The binder covers one flank of a molybdenum cofactor biosynthesis protein from Chloroflexota. This surface consists of an exposed β-strand edge, a helix lying alongside it, and nearby loops and a short helical turn. The binder is an 82-residue miniprotein. Every structure, and every gain, loss or lack of effect described here, is estimated by computation rather than measured.

Target sequence: MKIMKNNKNLYYSIITSSDRCAAGDMHDKSGELIEKIMKSSKFSLHSRVILPDEFSLLENQLIEFFDDERISLILTTGGTGLSKRDVIPEVTEKLIERKIPGISEIMRIESYKNNKMSILSRSVSGVKNNTLIINLPGSPNAIQENLNILISSIEHAVEIIMDSHTGNHPQ

Starting binder sequence: DEYEALLRRLRAILERMLAYFRRRYGVIFFFPDDLDDEDDVVAAQRELVRQFRGDDSAPFARLIREFRAVARRLRRARRRRR

Predicted structure:
């Protein structure tokens, strides 16, 4: 008989936006690294998804994750640069109800210390329903830096979001 | 036993659905390694079918029918274990 875990598990999902990863032409090192780092967090992985840089596919996947009440956190990687196919910020902005600009600001500032091109990132962070979304950078090095800085703040933010809705959501 | 054989078949059909999504849409899904029991596999399939409900292709319809048939057999086998 399996021992059942406590029902208070926090779940997160990962989206990698990359034409080359979706085609199988490139290994998704960034998505794998996010999963590895997040093992030390309070979150359990719901799923990881690789999608081409297509607005409608990204939008539909994000809607599915936002509509899943088990998922409290969505982490995206890729698609935040200046290419016309880099559309994750626009998809995110379309769906979120509230922006959290400080998360994206600190990521750019801290990354700037090691990479001057970080100011070109168009990353967005925000909340929809009871779910926090953060657009992480595309490179493994930047992901390592930014998640190390943010993980405690992310855990706390999700707890705040859940507390404000748990009191008003009786099921 | 029969239950475990059917559960293996059910997981295999889910893997064929994932391969279909990769070929058709370029979408690659990864689930946690603990998709070990019936409830996890069924929940994953239900979410995928809902997400792609606009796909009315014959290959996808066949996968859904095959999954449901094996799932019904699995539920009957589960009841017989107790």
């Amino acid at each position: 008989m399996k021992i059942m875990k406590n029902n208070k598990n926090l779940y997160y999902s990962i989206i990698t936006s990359s034409d080359r990863c979706a085609a199988g032409d490139m290994h998704d090192k960034s998505g794998e690294l996010i999963e590895k780092i997040m093992k030390s967090s309070k979150f359990s992985l719901h799923s990881r998804v690789i999608l081409p840089d297509e607005f409608s596919l990204l939008e539909n996947q994000l809607i599915e994750f936002f509509d899943d009440e088990r998922i409290s956190l969505i982490l995206t990687t890729g698609g935040t640069g200046l290419s016309k196919r880099d559309v994750i910020p626009e998809v995110t902005e379309k769906l979120i109800e509230r922006k959290i600009p400080g998360i994206s600001e600190i990521m750019r500032i801290e990354s700037y210390k090691n990479n001057k091109m970080s100011i070109l990132s168009r990353s967005v962070s925000g909340v929809k329903n009871n779910t926090l979304i953060i657009n992480l950078p595309g490179s493994p090095n930047a992901i390592q830096e930014n998640l190390n800085i943010l993980i405690s703040s992310i855990e706390h933010a999700v707890e705040i979001i859940m507390d404000s809705h748990t009191g008003n959501h009786p099921q | 036993d029969e239950y475990e054989a059917l559960l293996r078949r059910l997981r295999a059909i889910l893997e064929r659905m994932l391969a279909y999504f990769r070929r058709r849409y370029g979408v690659i899904f990864f689930f946690p390694d603990d998709l070990d029991d019936e409830d996890d596999v069924v929940a994953a399939q239900r979410e995928l079918v809902r997400q792609f409900r606009g796909d009315d292709s014959a290959p996808f319809a066949r996968l859904i029918r095959e999954f449901r048939a094996v799932a019904r057999r699995l539920r009957r086998a589960r009841r017989r274990r107790r």

At the outset, the binder's strand, Ile28 to Phe30, pairs with the target's strand, Arg48 to Ile50, while the binder's second helix meets the target helix bearing Gln61 and Glu64. All changes are made in the binder, and each mutant is compared with the parent sequence, the best design up to that point.

The first mutant combines V27A and F30A. Val27, in the loop before the binder's strand, rests against target Leu51. Phe30 makes a backbone hydrogen bond with target Arg48 and lies against that residue and target Ile50. Predicted binding is reduced, and the complex can no longer be modelled with confidence. Alanine can still form backbone bonds, so lost nonpolar surface is the likely cause, at either or both positions.

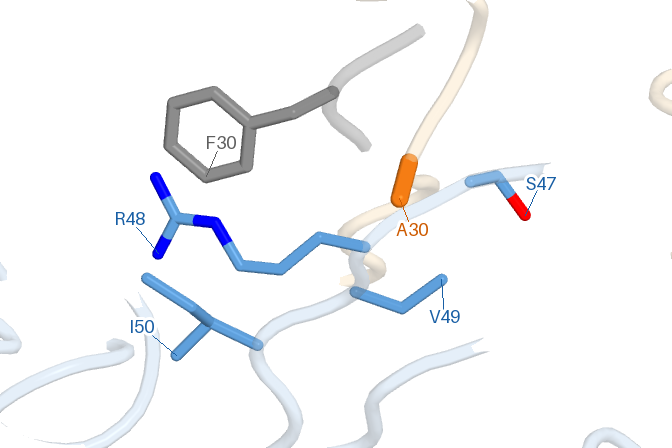
F30A is overlaid on the parent's pose near target Arg48 and Ile50, with the old side chain gray, the new one orange and target residues blue. Dashes in these pictures mark polar contacts in a single prediction; only those that persist from model to model count as bonds in the text.

Next come I28M, F31R and E47I. Ile28 touches target Ala22 and Ile50 and pairs with the latter's backbone. Phe31, just past the strand, contacts target Ser47, and Glu47, on the second helix, sits near the like charge of target Asp68. The predicted effect is negative. No reliable binding arrangement emerges, and the loss cannot be assigned to any one change.

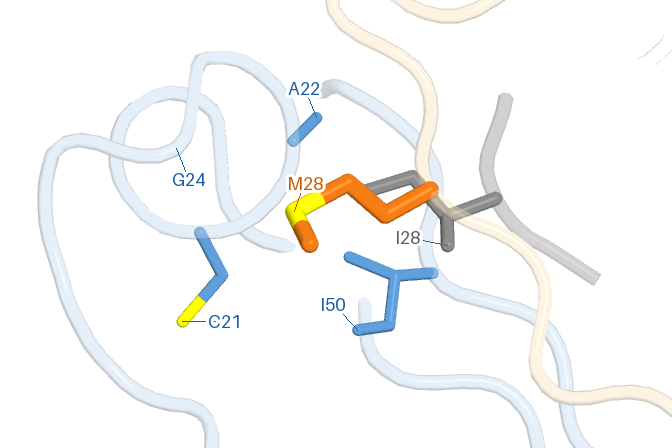
I28M is shown near target Ala22 and Ile50.

Now consider F29Y, D40I and Q51V. Phe29 lies against target Val49. On the second helix, Asp40 has no lasting contact, while Gln51 hydrogen-bonds to target Gln61 and touches target Glu64. This mutant is expected to enhance affinity greatly and becomes the parent sequence. In a shifted pose, Tyr29 keeps its Val49 contact and also touches and hydrogen-bonds to target Gln61. Val51 nestles against target Asn60, Gln61 and Glu64, with a backbone hydrogen bond to Asn60, while Ile40 remains unengaged. Binder Glu47 also bonds to target Gln61, and binder Ile28 leaves target Ala22. The added hydroxyl and compact valine plausibly fit the target helix better, though neither is tested alone.

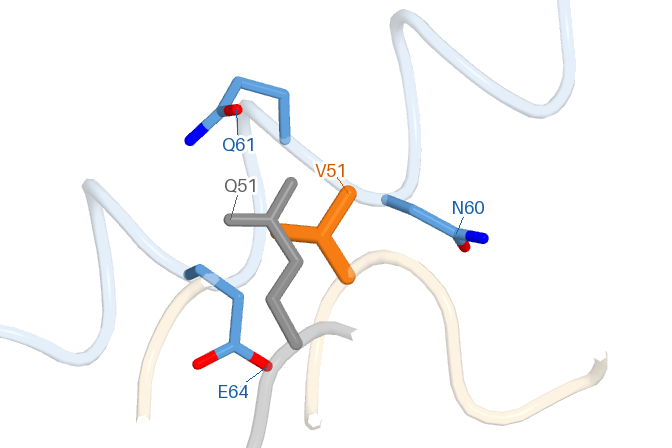
Q51V is shown beside target Asn60, Gln61 and Glu64.

Y29E and E47R replace two residues that hydrogen-bond to target Gln61, one of which, Tyr29, also covers target Val49. Predicted binding is sharply reduced, with no dependable pose. Glutamate is probably a poor substitute for a ring over valine, although the arginine may contribute too.

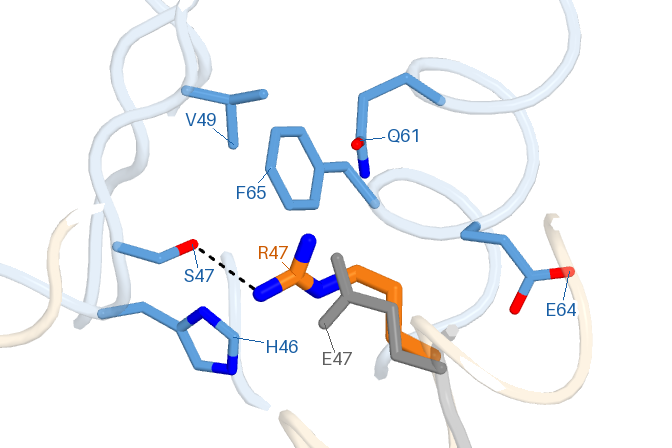
E47R is shown among target His46, Gln61, Glu64 and Phe65.

F30D and R50N alter the ring lying on target Arg48 and Ile50 and the helix residue resting on target Glu64. The predicted effect is strongly negative, and the binder's placement becomes uncertain. Aspartate might seem a good partner for arginine, but it offers little to the neighboring isoleucine. Asparagine, meanwhile, gives up reach and positive charge beside a glutamate.

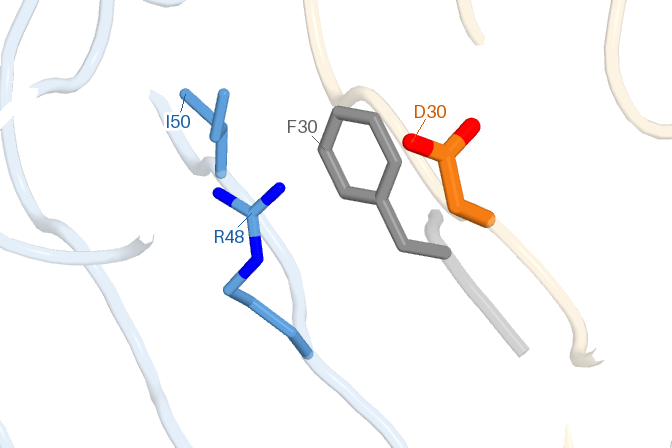
F30D is overlaid on the parent's pose beside target Arg48 and Ile50.

The single change F31L replaces the loop ring that touches target Ser47. It is expected to reduce affinity. Leu31 finds no consistent partner, and neighboring Pro32 loses target His46, although binder Arg53 gains a hydrogen bond to target Asn60. Being nonpolar seems insufficient here, and the breadth of a ring may be what holds this loop against the target.

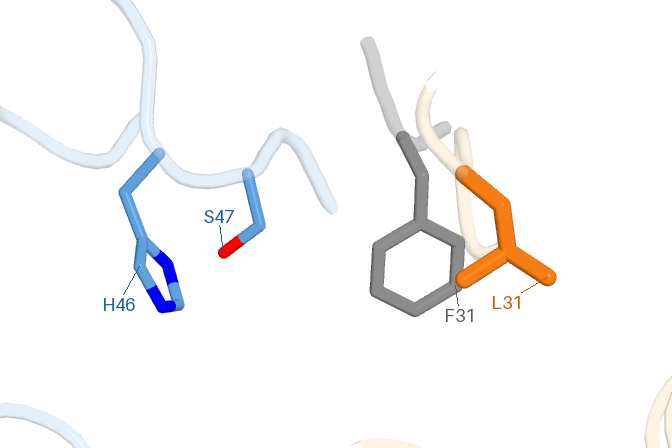
F31L is shown near target His46 and Ser47.

V27L and F31T act on either side of the binder's strand, where Val27 meets target Leu51 and Phe31 meets target Ser47. Predicted binding falls steeply, and no convincing complex forms. Losing the ring again is a likely contributor, and the longer leucine may also fit poorly.

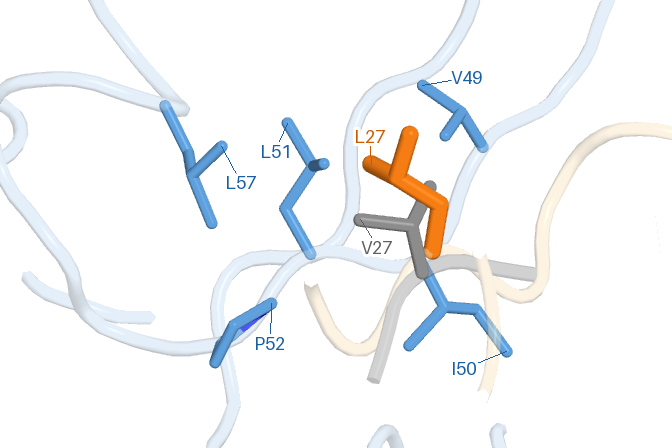
V27L is overlaid on the parent's pose near target Leu51 and Pro52.

Within the strand itself, I28E and Y29I change the residue paired with target Ile50 and the one contacting target Val49 and Gln61. A large loss of affinity is expected, and the pose is unresolved. Glutamate brings charge to a nonpolar neighbor, and isoleucine lacks tyrosine's ring and hydroxyl, so either could be responsible.

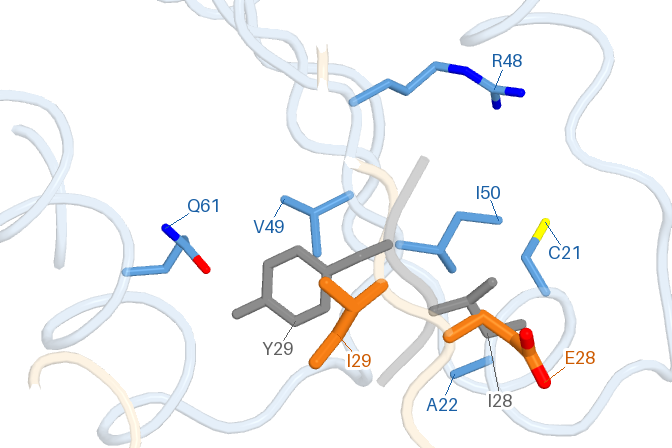
I28E and Y29I are overlaid on the parent's pose near target Val49, Ile50 and Gln61.

I28L alone reshapes the side chain beside target Ile50. Predicted binding is essentially unchanged, and the parent sequence stays. Leucine keeps both the backbone hydrogen bond and the side-chain contact, and binder Arg53 bonds to target Asn60. Isoleucine's exact shape appears dispensable in this setting.

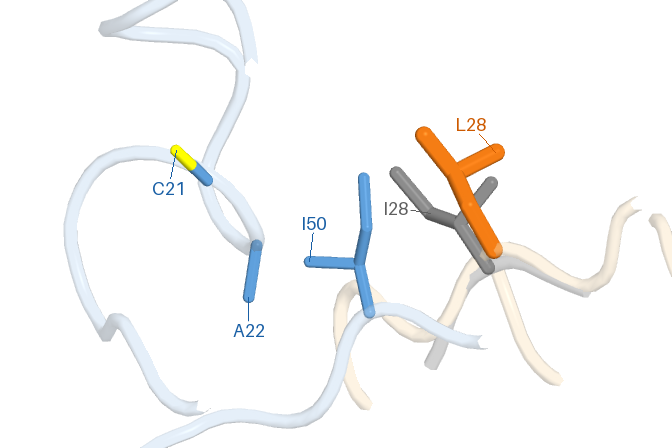
I28L is shown near target Ala22 and Ile50.

G26R and D39E involve residues at the margins. Gly26, in a loop, only grazes target Ala22, Ile50 and Pro52, and Asp39, on the second helix, brushes the target's N-terminus. The predicted effect is positive, and both changes are carried forward. The pose shifts and Arg26 settles against target Ala22, while Glu39 has no persistent contact. Arginine's long aliphatic stem may supply packing that glycine cannot, though the two changes are not separated.

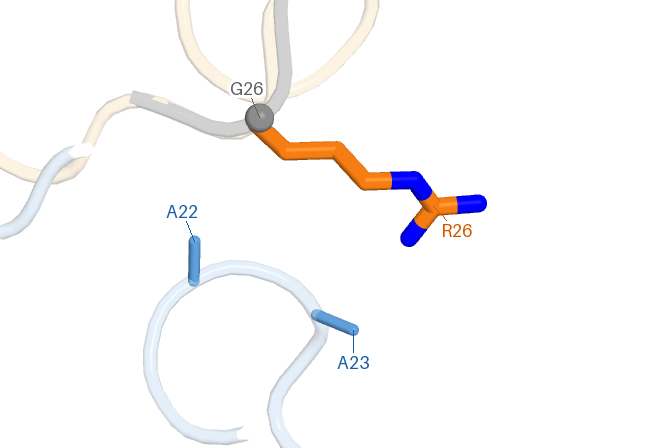
G26R is shown beside target Ala22 and Ala23.

Another mutant carries Y25Q, Y29F and R50H. Tyr25, on the first helix, lies against target Leu57, Tyr29 contacts target Val49 and Gln61, and Arg50 forms a salt bridge with target Glu64. Predicted binding is much reduced, leaving no trustworthy pose. The changes remove a ring, a hydrogen-bonding hydroxyl and a dependable positive charge at once, so their separate costs are unknown.

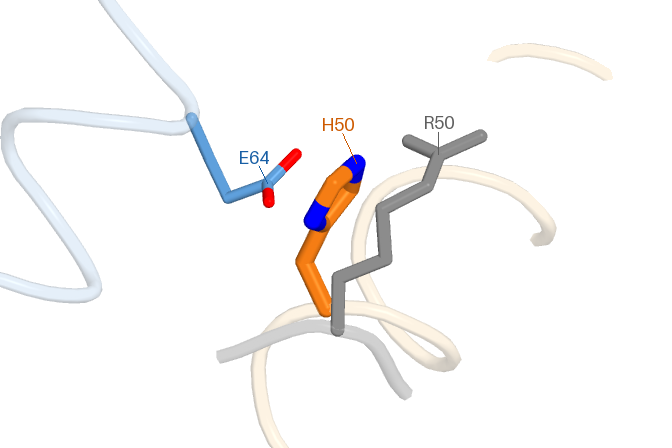
R50H is overlaid on the parent's pose beside target Glu64.

R26M and F30A replace the arginine on target Ala22 and the ring on target Arg48 and Ile50. This pair is expected to reduce affinity severely, and the model cannot place the binder reliably. Every mutant lacking Phe30 has fared poorly, which points to that ring, although each carries a second change.

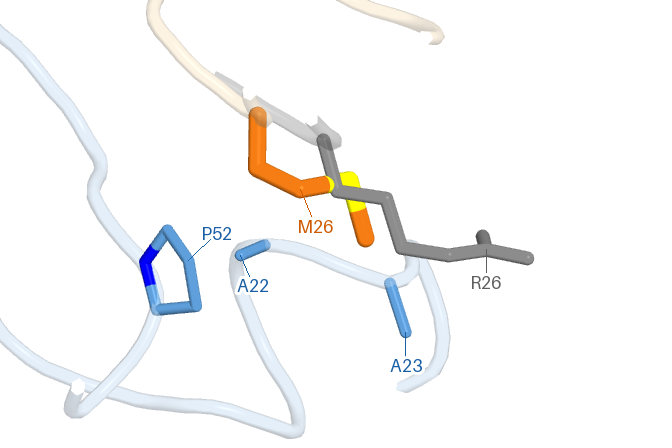
R26M is overlaid on the parent's pose near target Ala22, Ala23 and Pro52.

F31W and L35F enlarge two loop residues, Phe31 on target Ser47 and Leu35, which skims target Ile3. The predicted effect is about neutral, and neither change is kept. Trp31 retains the Ser47 contact, while Phe35 makes no regular contact. This fits a preference for an aromatic ring at position 31, with no evident reward for extra size.

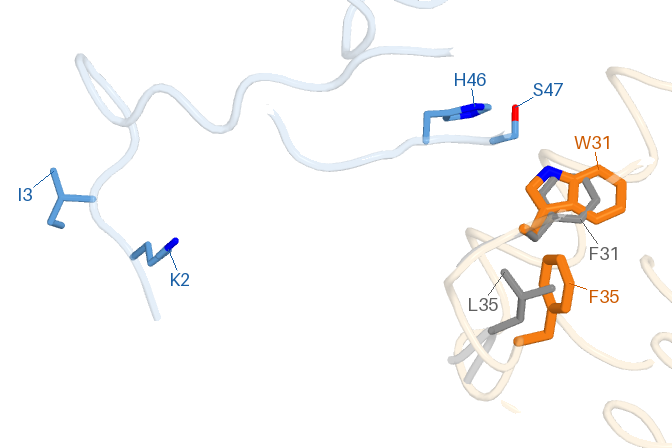
F31W and L35F are shown with target Ile3, His46 and Ser47.

Take I28L together with D33E and A43V. Ile28 pairs with target Ile50, the loop residue Asp33 lightly touches target Met4, and Ala43, on the second helix, has no stable contact. The predicted effect is heavily negative, with no well-defined complex. Leucine was tolerated in an earlier parent, so suspicion falls on the other changes or the new background, but the contacts do not explain the loss.

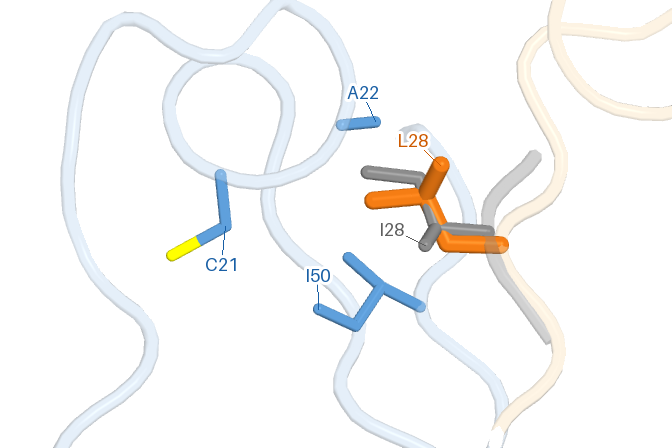
I28L is shown with target Cys21, Ala22 and Ile50.

I28T and I40F change the strand residue on target Ile50 and a helix residue at the fringe of target Ile3 and Arg70. Predicted binding is improved, making this the parent sequence. Thr28 keeps the backbone bond but gives up the side-chain contact, and Phe40 has no steady partner. As the pose shifts, binder Val42 and Ala43 gain backbone hydrogen bonds to target Arg70, and Ala43 another to target His46. Binder Pro32 loses target His46, and binder Val51 its bond to target Asn60. The benefit may come from repositioning the helix, with threonine's branched shape still suiting the strand.

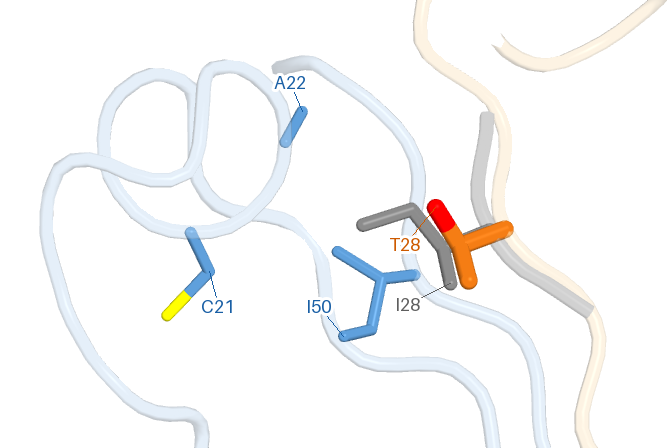
I28T is shown near target Ala22 and Ile50.

E47I now appears alone. In this parent, Glu47 touches target His46 and Phe65 and hydrogen-bonds to target Gln61. The change is expected to enhance affinity and is kept. Ile47 lies against target Glu64 and Phe65, while binder Arg46 loses contact with target Asp68. A nonpolar side chain probably suits the phenylalanine, and removing a negative charge near acidic residues may outweigh the lost hydrogen bond. The same change was part of a losing triple mutant earlier, so a group's result need not apply to each member.

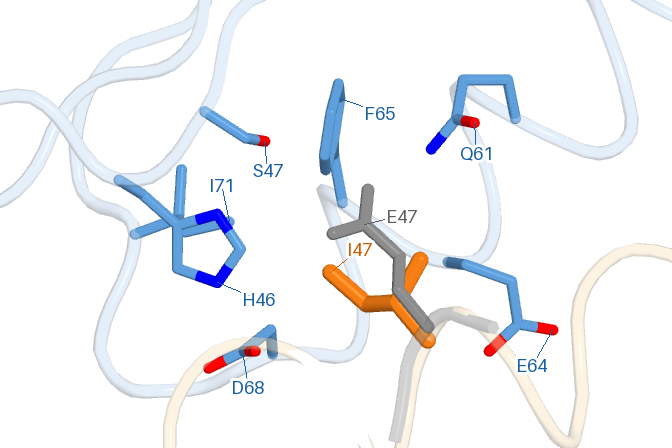
E47I is shown among target His46, Gln61, Glu64, Phe65 and Asp68.

This mutant is the best design overall, with a confidently modelled interface and predicted binding far better than at the start. It carries G26R, I28T, F29Y, D39E, D40F, E47I and Q51V.

Final binder sequence: DEYEALLRRLRAILERMLAYFRRRYRVTYFFPDDLDDEEFVVAAQRILVRVFRGDDSAPFARLIREFRAVARRLRRARRRRR

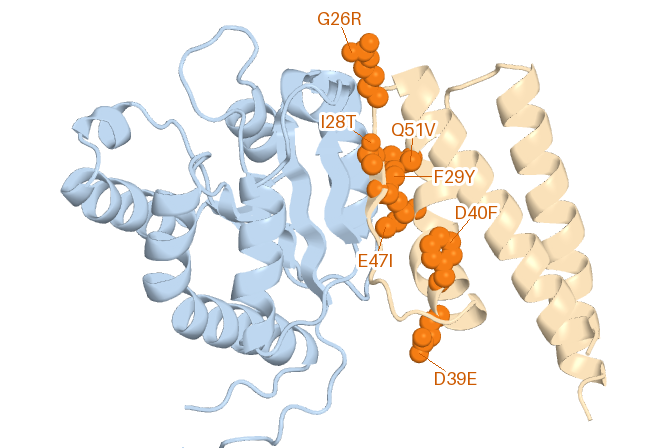
The whole final complex has the target in pale blue, the binder in pale orange and side chains that differ from the start as orange spheres.

For this target, the predictions favor a binder strand whose backbone pairs with target Arg48 and Ile50 through positions 30 and 28. Position 28 accepts isoleucine, leucine or threonine, depending on the background. Aromatic residues follow it: Tyr29 toward target Val49 and Gln61, Phe30 over target Arg48 and Ile50, and phenylalanine or tryptophan at 31 by target Ser47. Ahead of the strand, Tyr25, Arg26 and Val27 cover target Leu57, Ala22 and Leu51, respectively.

Against the target helix, the predictions favor branched nonpolar residues at binder positions 47 and 51, with Arg50 and Arg53 supplying positive charge for target Glu64. They discourage removing the rings at 29 to 31, putting acidic residues in the strand, or shortening Arg50. Among the favored changes, only E47I has support in isolation, and among the disfavored ones only F31L, so the other preferences are inferred from combined changes and modelled contacts.